# Fitting a nanobody to the helix and strands of a UPF0250 protein

This site on the bacterial UPF0250 protein DSM104440_03682 poses a problem of mixed chemistry. Hydrophobic side chains lie among charged and polar ones, across a helix and several strands, so a binder must cover greasy surface without leaving buried polar groups unpaired. All structures and binding effects described here are computed predictions, not measurements.

Target sequence: MQSPPDPSQSPLQFPTVFPIKVMGRREDGFAQVVSEITLKHAPDFHPETIEMRSSKNGRYISFTVTINAKSREQLDALYSELSKHPMVLMVL

Starting nanobody: QLQLVESGGGLVQAGGSMRLSCAASGTIDDYLMGWHRQAPGKQRELVAKIGYWLADYDDSVKGRFTISRDNTKNTVYLQMNSLKVEDTAVYYCAALTPFDGDWTYWGQGTQVTVSS

In silico complex, binder last:
Amino acid sequence: MQSPPDPSQSPLQFPTVFPIKVMGRREDGFAQVVSEITLKHAPDFHPETIEMRSSKNGRYISFTVTINAKSREQLDALYSELSKHPMVLMVL
Amino acid sequence: QLQLVESGGGLVQAGGSMRLSCAASGTIDDYLMGWHRQAPGKQRELVAKIGYWLADYDDSVKGRFTISRDNTKNTVYLQMNSLKVEDTAVYYCAALTPFDGDWTYWGQGTQVTVSS
């Protein structure tokens, strides 16, 4: 089980622009799922800014969502919900 | 092919601190990054791993070691505090893509020796 960075060892100050990479298999609706979960936790996210990259063989896809992260708690909640979704293999 | 080069190892007294660095030859954006170590006569073991936000640590180093990454510099760090003789090992940087399921790229390692 992953845990959040130790606050005493993390220099991150909020608010901050924070990229999140969500990786999974290429499936219809994956971009929408990532966008919807991101908007739920970061309502000021602009879905049109999502960046997409596919693997060389086209079987896998990653989305980068960049949010204006407001707190450690927001990031923890967003990472948790993304990680639970069946379409998501990994959240970086 | 991603190449990883560790630096920052050496000799340190117990209770001391040391920071290891891992420089990648290209982008680490798509990789989970980690530090492993191998003590004499023992198998290599995962010490810490980090994505963009979440980190995970072996129980033996929790509270003492901190892994971090800087994607703009393609660099990963391991800050080691309150070092113990038991931390003596060769430390390896490694990278994993979720699509391969295992650590794919490895550095050559840097020796850390903790003296009493």

Numbering runs sequentially along each chain and follows no antibody scheme. In the binder's CDR1 loop, D30 forms salt bridges with target K21 and R53, while L32 rests on target M90 and L92. In CDR2, Y52 meets target K21 and L92, and L54 meets target Y79. Between them, W53 sits among target L12, F18, R72, L75 and Y79 and hydrogen-bonds to D76. In CDR3, P98 contacts target M23 and M90, and F99 contacts target M23 and Y60.

Each candidate mutates the working design, the best binder so far, and is compared with it.

## Candidate 1

With Y52D, L54M, D56A and F99D, the modelled interface deteriorates sharply. No reliable pose emerges, so the new contacts are unknown. Aspartates replace the rings that covered target K21, L92, M23 and Y60, plausibly trading useful packing for charges that are costly to bury. The starting design stays.

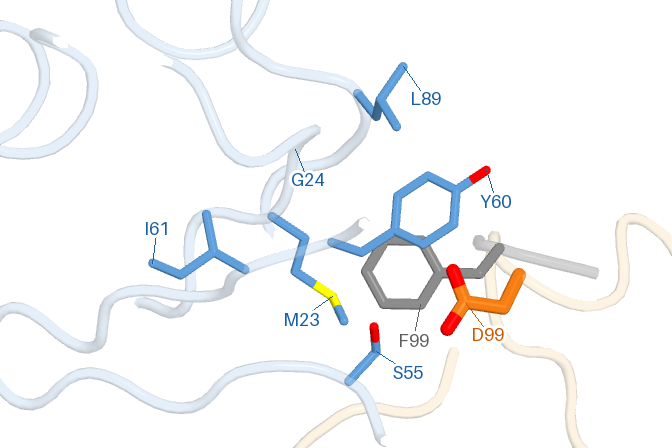
F99D overlaid on the earlier pose near target M23 and Y60, with the old side chain gray, the new one orange and target residues blue. Here and below, any dashes link polar atoms that lie close in one sampled model; the text counts only contacts that most of the models share.

## Candidate 2

Y31F and F99L make the modelled interface deteriorate, and both are dropped. Binder position 31 only grazes target L92 with either ring. The pose shifts, and position 99 leaves target M23 and Y60 for R53, S54 and S55. Binder D30 loses its salt bridge to target R53, and Y52 its packing against target L92, losses that may outweigh the new contacts.

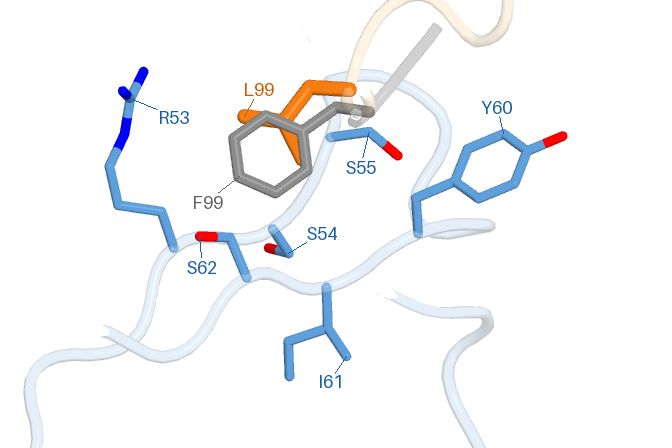
F99L near target R53, S54 and S55, with the old binder overlaid on the new pose.

## Candidate 3

L32M, Y52V, P98V and F99L come together, and the modelled interface improves. In a shifted pose, binder V52 meets target F18 and L92, V98 adds target L92 to M23 and M90, and L99 lies along target R53, S54, S55, I61 and S62. Binder M32 keeps only target M90. Position 52's backbone hydrogen bond to target L92 disappears, as does D30's salt bridge to target R53.

Since F99L also appears in candidate 2, its value may depend on the accompanying mutations. All four enter the working design.

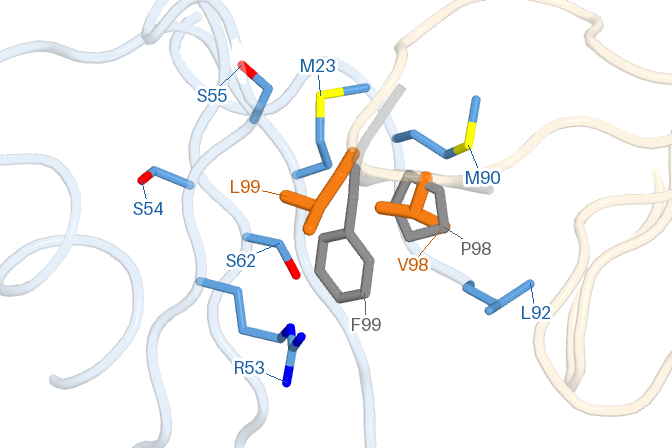
F99L and P98V near target M23, R53, S62 and L92, with the old binder overlaid on the new pose.

## Candidate 4

Under Y57R alone, the modelled interface deteriorates greatly. Neither side chain at this CDR2 position holds a steady target contact, yet the pose moves, separating binder V52, V98 and L99 from target F18, L92 and S54, respectively. The tyrosine, which is retained, may support the loop indirectly.

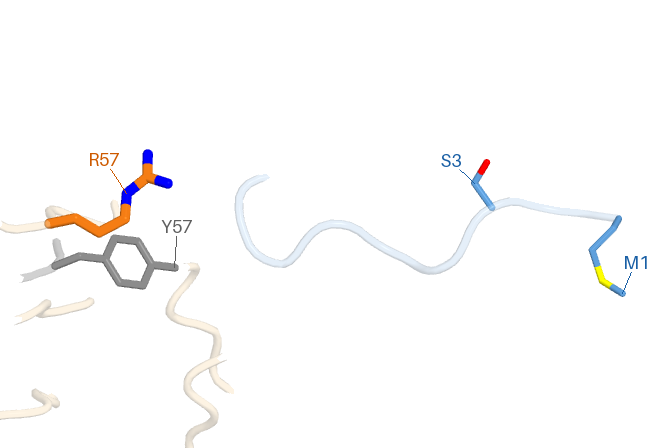
Y57R with target M1 and S3.

## Candidate 5

G51L and W53I change CDR2, and the modelled interface deteriorates severely, leaving no dependable pose. Isoleucine can supply neither tryptophan's broad ring nor its hydrogen bond to target D76, while leucine at 51 might crowd target L92. Either could be responsible, and neither is kept.

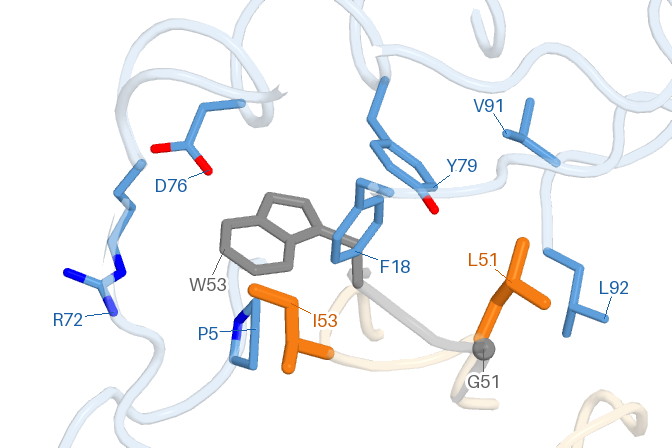
W53I and G51L overlaid on the earlier pose near target F18, D76, Y79 and L92.

## Candidate 6

V98A leaves the modelled interface essentially unchanged. This CDR3 position exchanges target M23, M90 and L92 for K21, while binder V52 loses target F18 and L99 loses target S55. Valine's particular contacts therefore seem dispensable, but alanine offers no clear advantage and V98 stays.

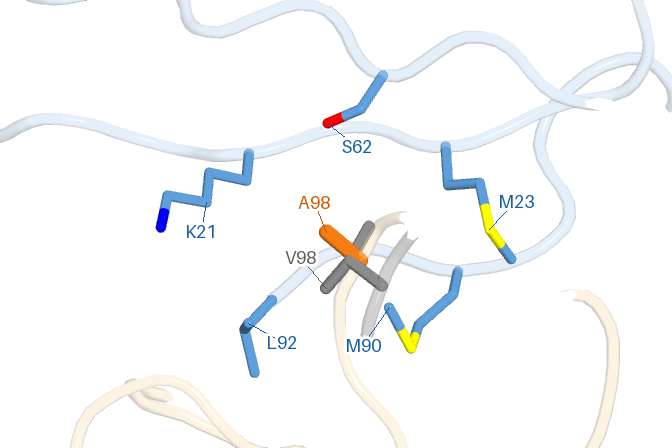
V98A among target K21, M23, M90 and L92.

## Candidate 7

After L54M, D56P, Y57W and L99F, the modelled interface deteriorates sharply. The binder cannot be placed with confidence. Binder positions 56 and 57 had no steady target contacts, so proline's restricted backbone or tryptophan's bulk may disturb CDR2 itself, although no mutation is isolated here. The working design stands.

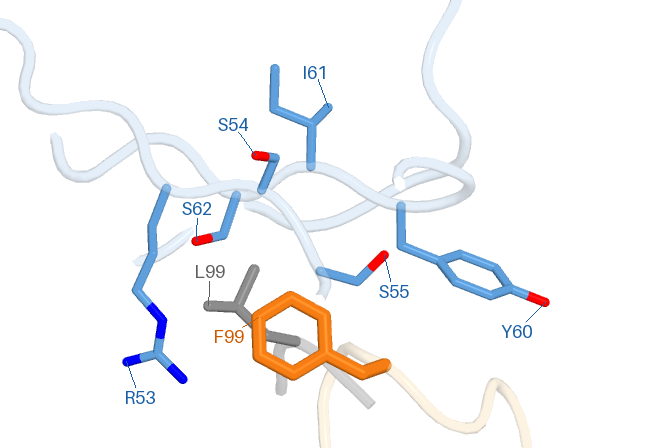
L99F beside target R53, S54, S55 and S62.

## Candidate 8

Pairing M32L with L54K makes the modelled interface deteriorate greatly. Binder L32 regains target L92 as V98 loses it. Binder K54 gives up target Y79 and merely brushes Q2. Losing contact with that helix tyrosine is a plausible cost, though it cannot be separated from the CDR1 change. Both mutations are discarded.

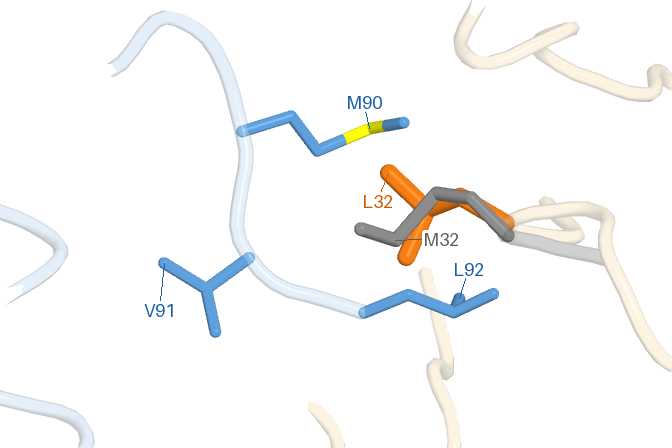
M32L beside target M90, V91 and L92.

## Candidate 9

With D56Q, L99Q, D100R and G101V, the modelled interface deteriorates. Binder Q99 only skims target M23 and S55, where leucine lay along the stretch from R53 to S55. Binder V101 gains target Y60, but Q56 scarcely reaches target M1 and R100 has no steady partner. Lost packing at 99 may outweigh the gain at 101, and nothing carries forward.

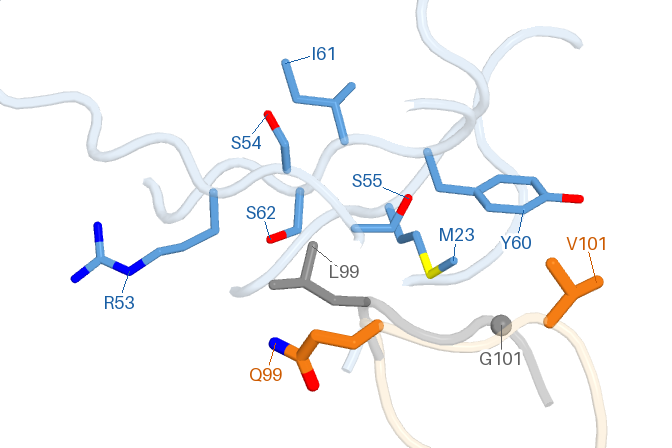
L99Q and G101V near target M23, R53, S55 and Y60.

## Candidate 10

This candidate carries M32Y, L54V, D56N and G101K, and its modelled interface deteriorates. Binder Y32 contacts target M90 and L92 and hydrogen-bonds to the V91 backbone, K101 reaches target L89, and N56 stays unengaged. As the pose shifts, CDR3 gains packing against target Y60, but binder V54 loses target Y79, V52 loses F18, V98 loses L92 and L99 loses R53. The new contacts apparently fail to repay those displaced, so the set is dropped.

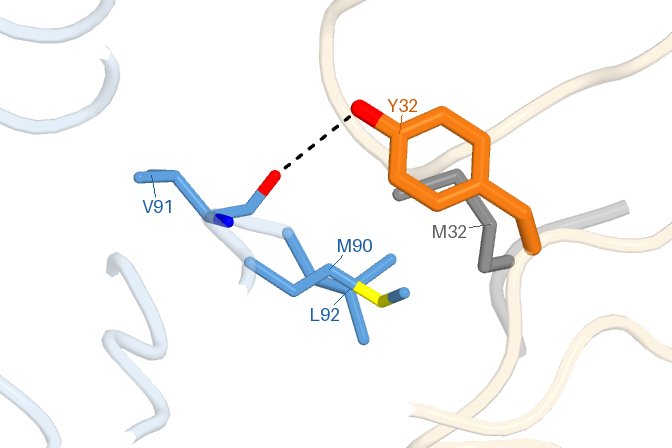
M32Y beside target M90, V91 and L92.

## Candidate 11

G51S, L54S, A55T and D100M make the modelled interface deteriorate severely. No trustworthy pose is available to explain why. Serine at binder position 54 may be too short to reach target Y79, and replacing G51 may restrict the CDR2 backbone. The working design is unchanged.

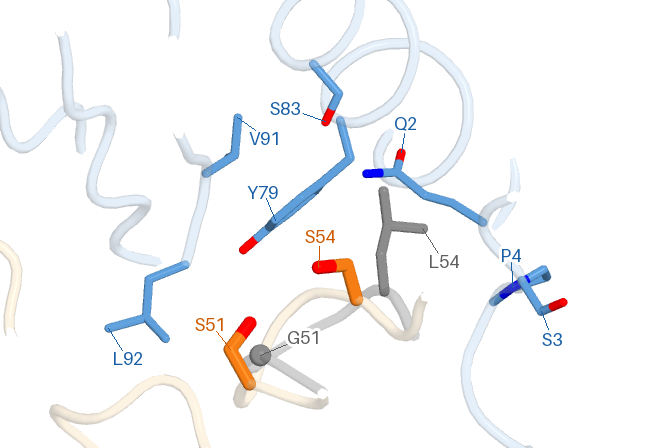
L54S and G51S overlaid on the earlier pose near target Y79, S83 and L92.

## Candidate 12

With L54Q and T104P, the modelled interface improves. Binder Q54 keeps target Y79 while bringing an amide to a partly polar helix face. P104, in CDR3, has no steady target contact but could stiffen the loop. The pose shifts: binder M32 gains target L92, V98 trades target M23 for K21 and S62, and L99 releases S62. Either mutation could drive the gain, and both join the working design.

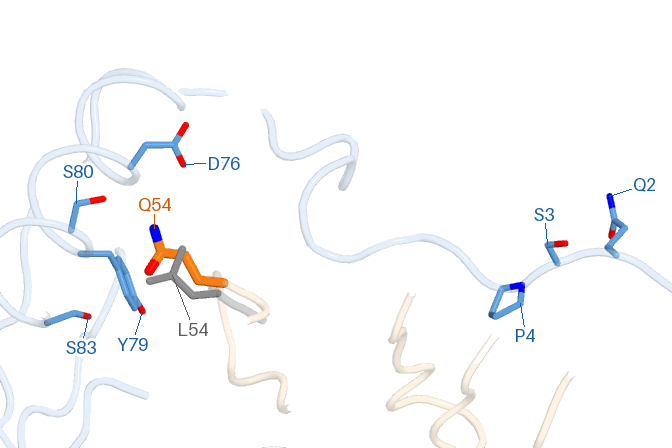
L54Q beside target D76, Y79, S80 and S83.

## Candidate 13

Combining V52Y, W53Y, Q54K and L99D makes the modelled interface deteriorate. In a shifted pose, binder Y52 recovers its backbone hydrogen bond to target L92, and Y53 keeps most of tryptophan's neighbours while hydrogen-bonding to target R72 and D76. However, binder K54 loses target Y79, and D99 leaves target R53, S54 and S55 for Y60.

Even with binder D30 again bridging to target R53, the added polar bonds seem not to offset the lost packing. None of these mutations is kept.

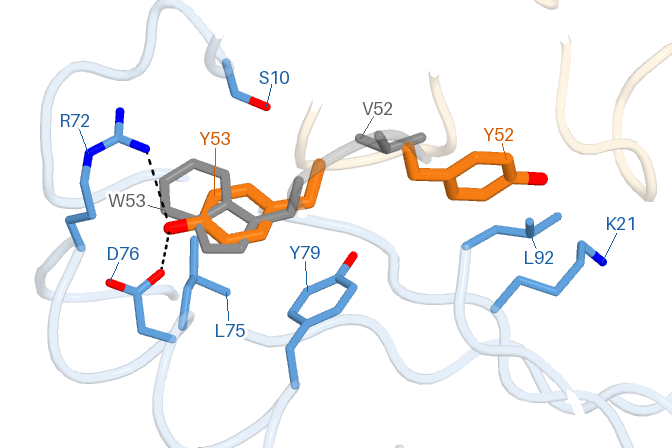
W53Y and V52Y among target K21, R72, D76, Y79 and L92.

## Candidate 14

D100E and G101F alter CDR3, and the modelled interface deteriorates. Binder position 100 still only grazes target M23. Binder F101 settles against target Y60 and L89, and Q54 gains a hydrogen bond to target S80, but V52 loses target F18 and V98 loses target S62. Accommodating the ring may compromise the fit elsewhere. The pair is set aside.

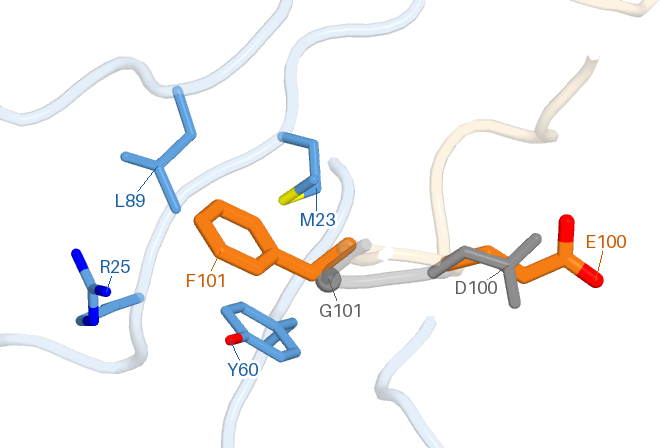
G101F and D100E near target M23, R25, Y60 and L89.

## Candidate 15

Under L96A alone, the modelled interface improves. In CDR3, leucine rested against target M90, which alanine hardly reaches, so the contacts do not explain the gain. A smaller side chain might relieve crowding or let the loop settle. A96 enters the working design.

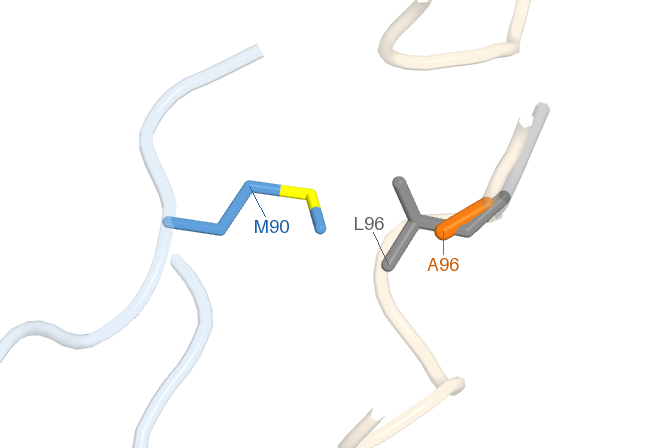
L96A beside target M90.

## Candidate 16

With M32L, V52N, Q54R and L99F, the modelled interface deteriorates sharply. Binder L32 loses target L92, and polar N52 loses target F18. Binder R54 keeps target Y79 but lacks the hydrogen bond that Q54 now makes to target S83. Binder F99 adds target S62 as V98 loses it. Thinner hydrophobic coverage and the missing bond may both contribute, and the working design stays.

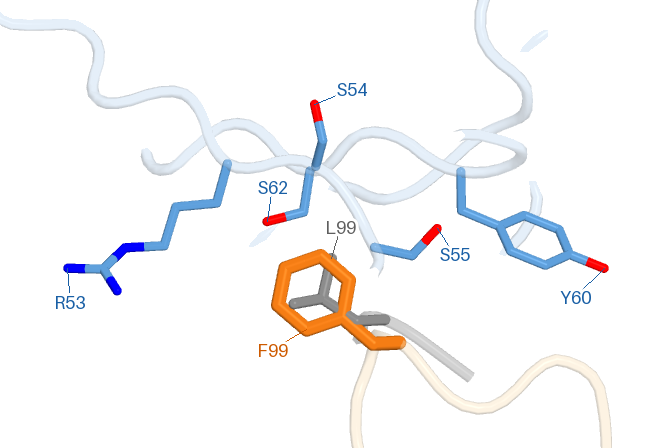
L99F beside target R53, S54, S55 and S62.

## Candidate 17

W53K and V98L cause the modelled interface to deteriorate greatly, with no credible pose. Lysine puts a flexible, charged chain where tryptophan met target L12, F18 and L75, close to the positive R72. That mismatch is a likely cause, though a larger residue at binder position 98 could also interfere. Neither mutation carries forward.

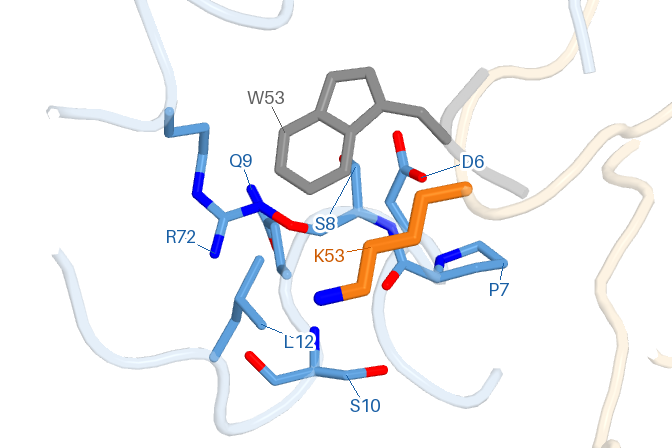
W53K overlaid on the earlier pose near target S10, L12 and R72.

## Candidate 18

When T97I accompanies G101F, the modelled interface deteriorates severely. The original CDR3 residues only brush target M90 and Y60, respectively, and the candidate cannot be reliably positioned. Because G101F allows a pose in candidate 14, suspicion falls on T97I or on the combination in this altered loop. Both are dropped.

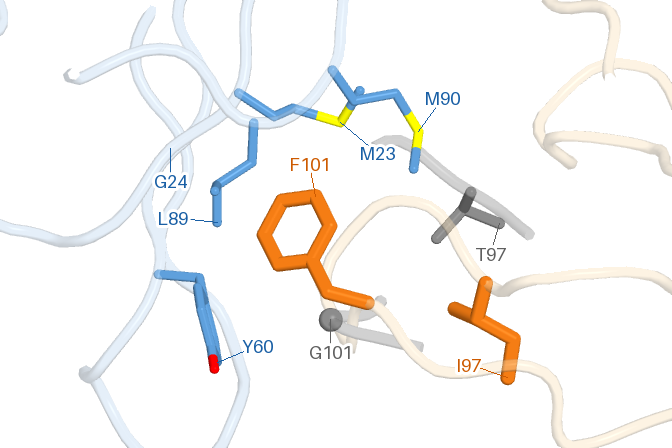
G101F and T97I near target M23, Y60, L89 and M90.

## Candidate 19

With V52N, W53R, Q54K and L99F, the modelled interface deteriorates sharply, and no convincing pose remains. CDR2 now presents polar and positive side chains where valine and tryptophan covered target F18 and its neighbours, probably a poor match for that hydrophobic patch. The working design stands.

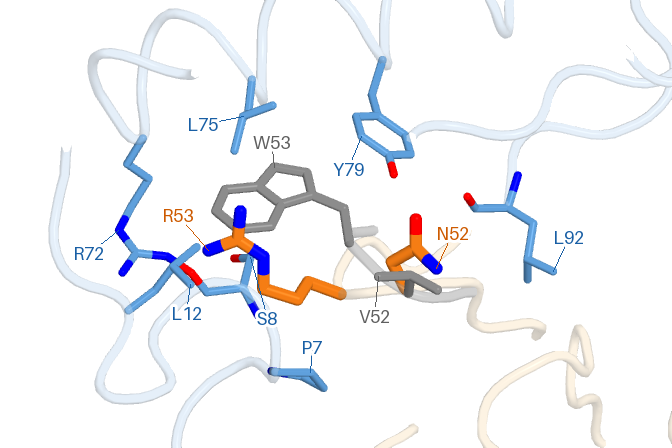
W53R and V52N overlaid on the earlier pose near target L12, R72, Y79 and L92.

## What this target wants from a binder

The best design overall is candidate 15, which carries L32M, Y52V, L54Q, L96A, P98V, F99L and T104P. Its interface is confidently predicted and greatly improved over the starting model.

Final sequence: QLQLVESGGGLVQAGGSMRLSCAASGTIDDYMMGWHRQAPGKQRELVAKIGVWQADYDDSVKGRFTISRDNTKNTVYLQMNSLKVEDTAVYYCAAATVLDGDWPYWGQGTQVTVSS

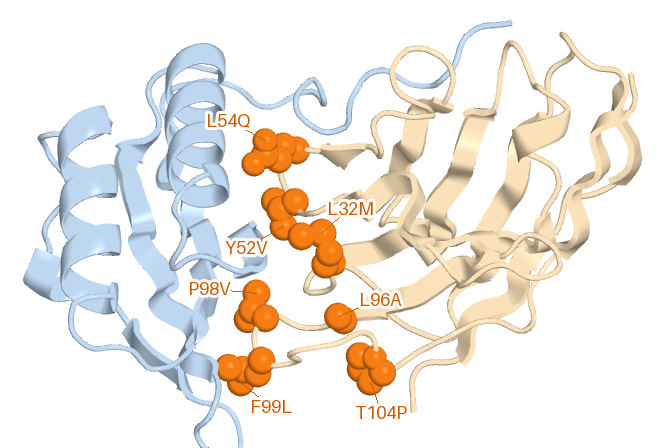
The whole final complex, with the target pale blue, the binder pale orange and side chains that differ from the start as orange spheres.

The predictions favor tryptophan at binder position 53, covering target L12, F18, R72, L75 and Y79 while donating a hydrogen bond to D76. Of its replacements, all made alongside other mutations, only tyrosine appears in a reliable pose. Beside it, the favored design uses a compact hydrophobic V52 against target F18 and L92, and a neutral, polar Q54 against target Y79 and S83.

Along the strands, the predictions favor moderately sized nonpolar side chains: binder M32 on target M90 and L92, V98 on target K21, S62, M90 and L92, and L99 along target R53, S54 and S55. Binder D30 supplies an acidic partner for target K21. Most of these choices are supported only in combination, but single mutations show that alanine is tolerated at 98 and preferred over leucine at 96.

The models argue against arginine at binder position 57, even though it holds no steady target contact. Less directly, they disfavor nonaromatic residues at 53, positive charge at 54, aspartate or asparagine at 52, polar residues at 99 and bulk in place of G101. Overall, they favor covering the helix and strands together over adding a contact that displaces existing ones.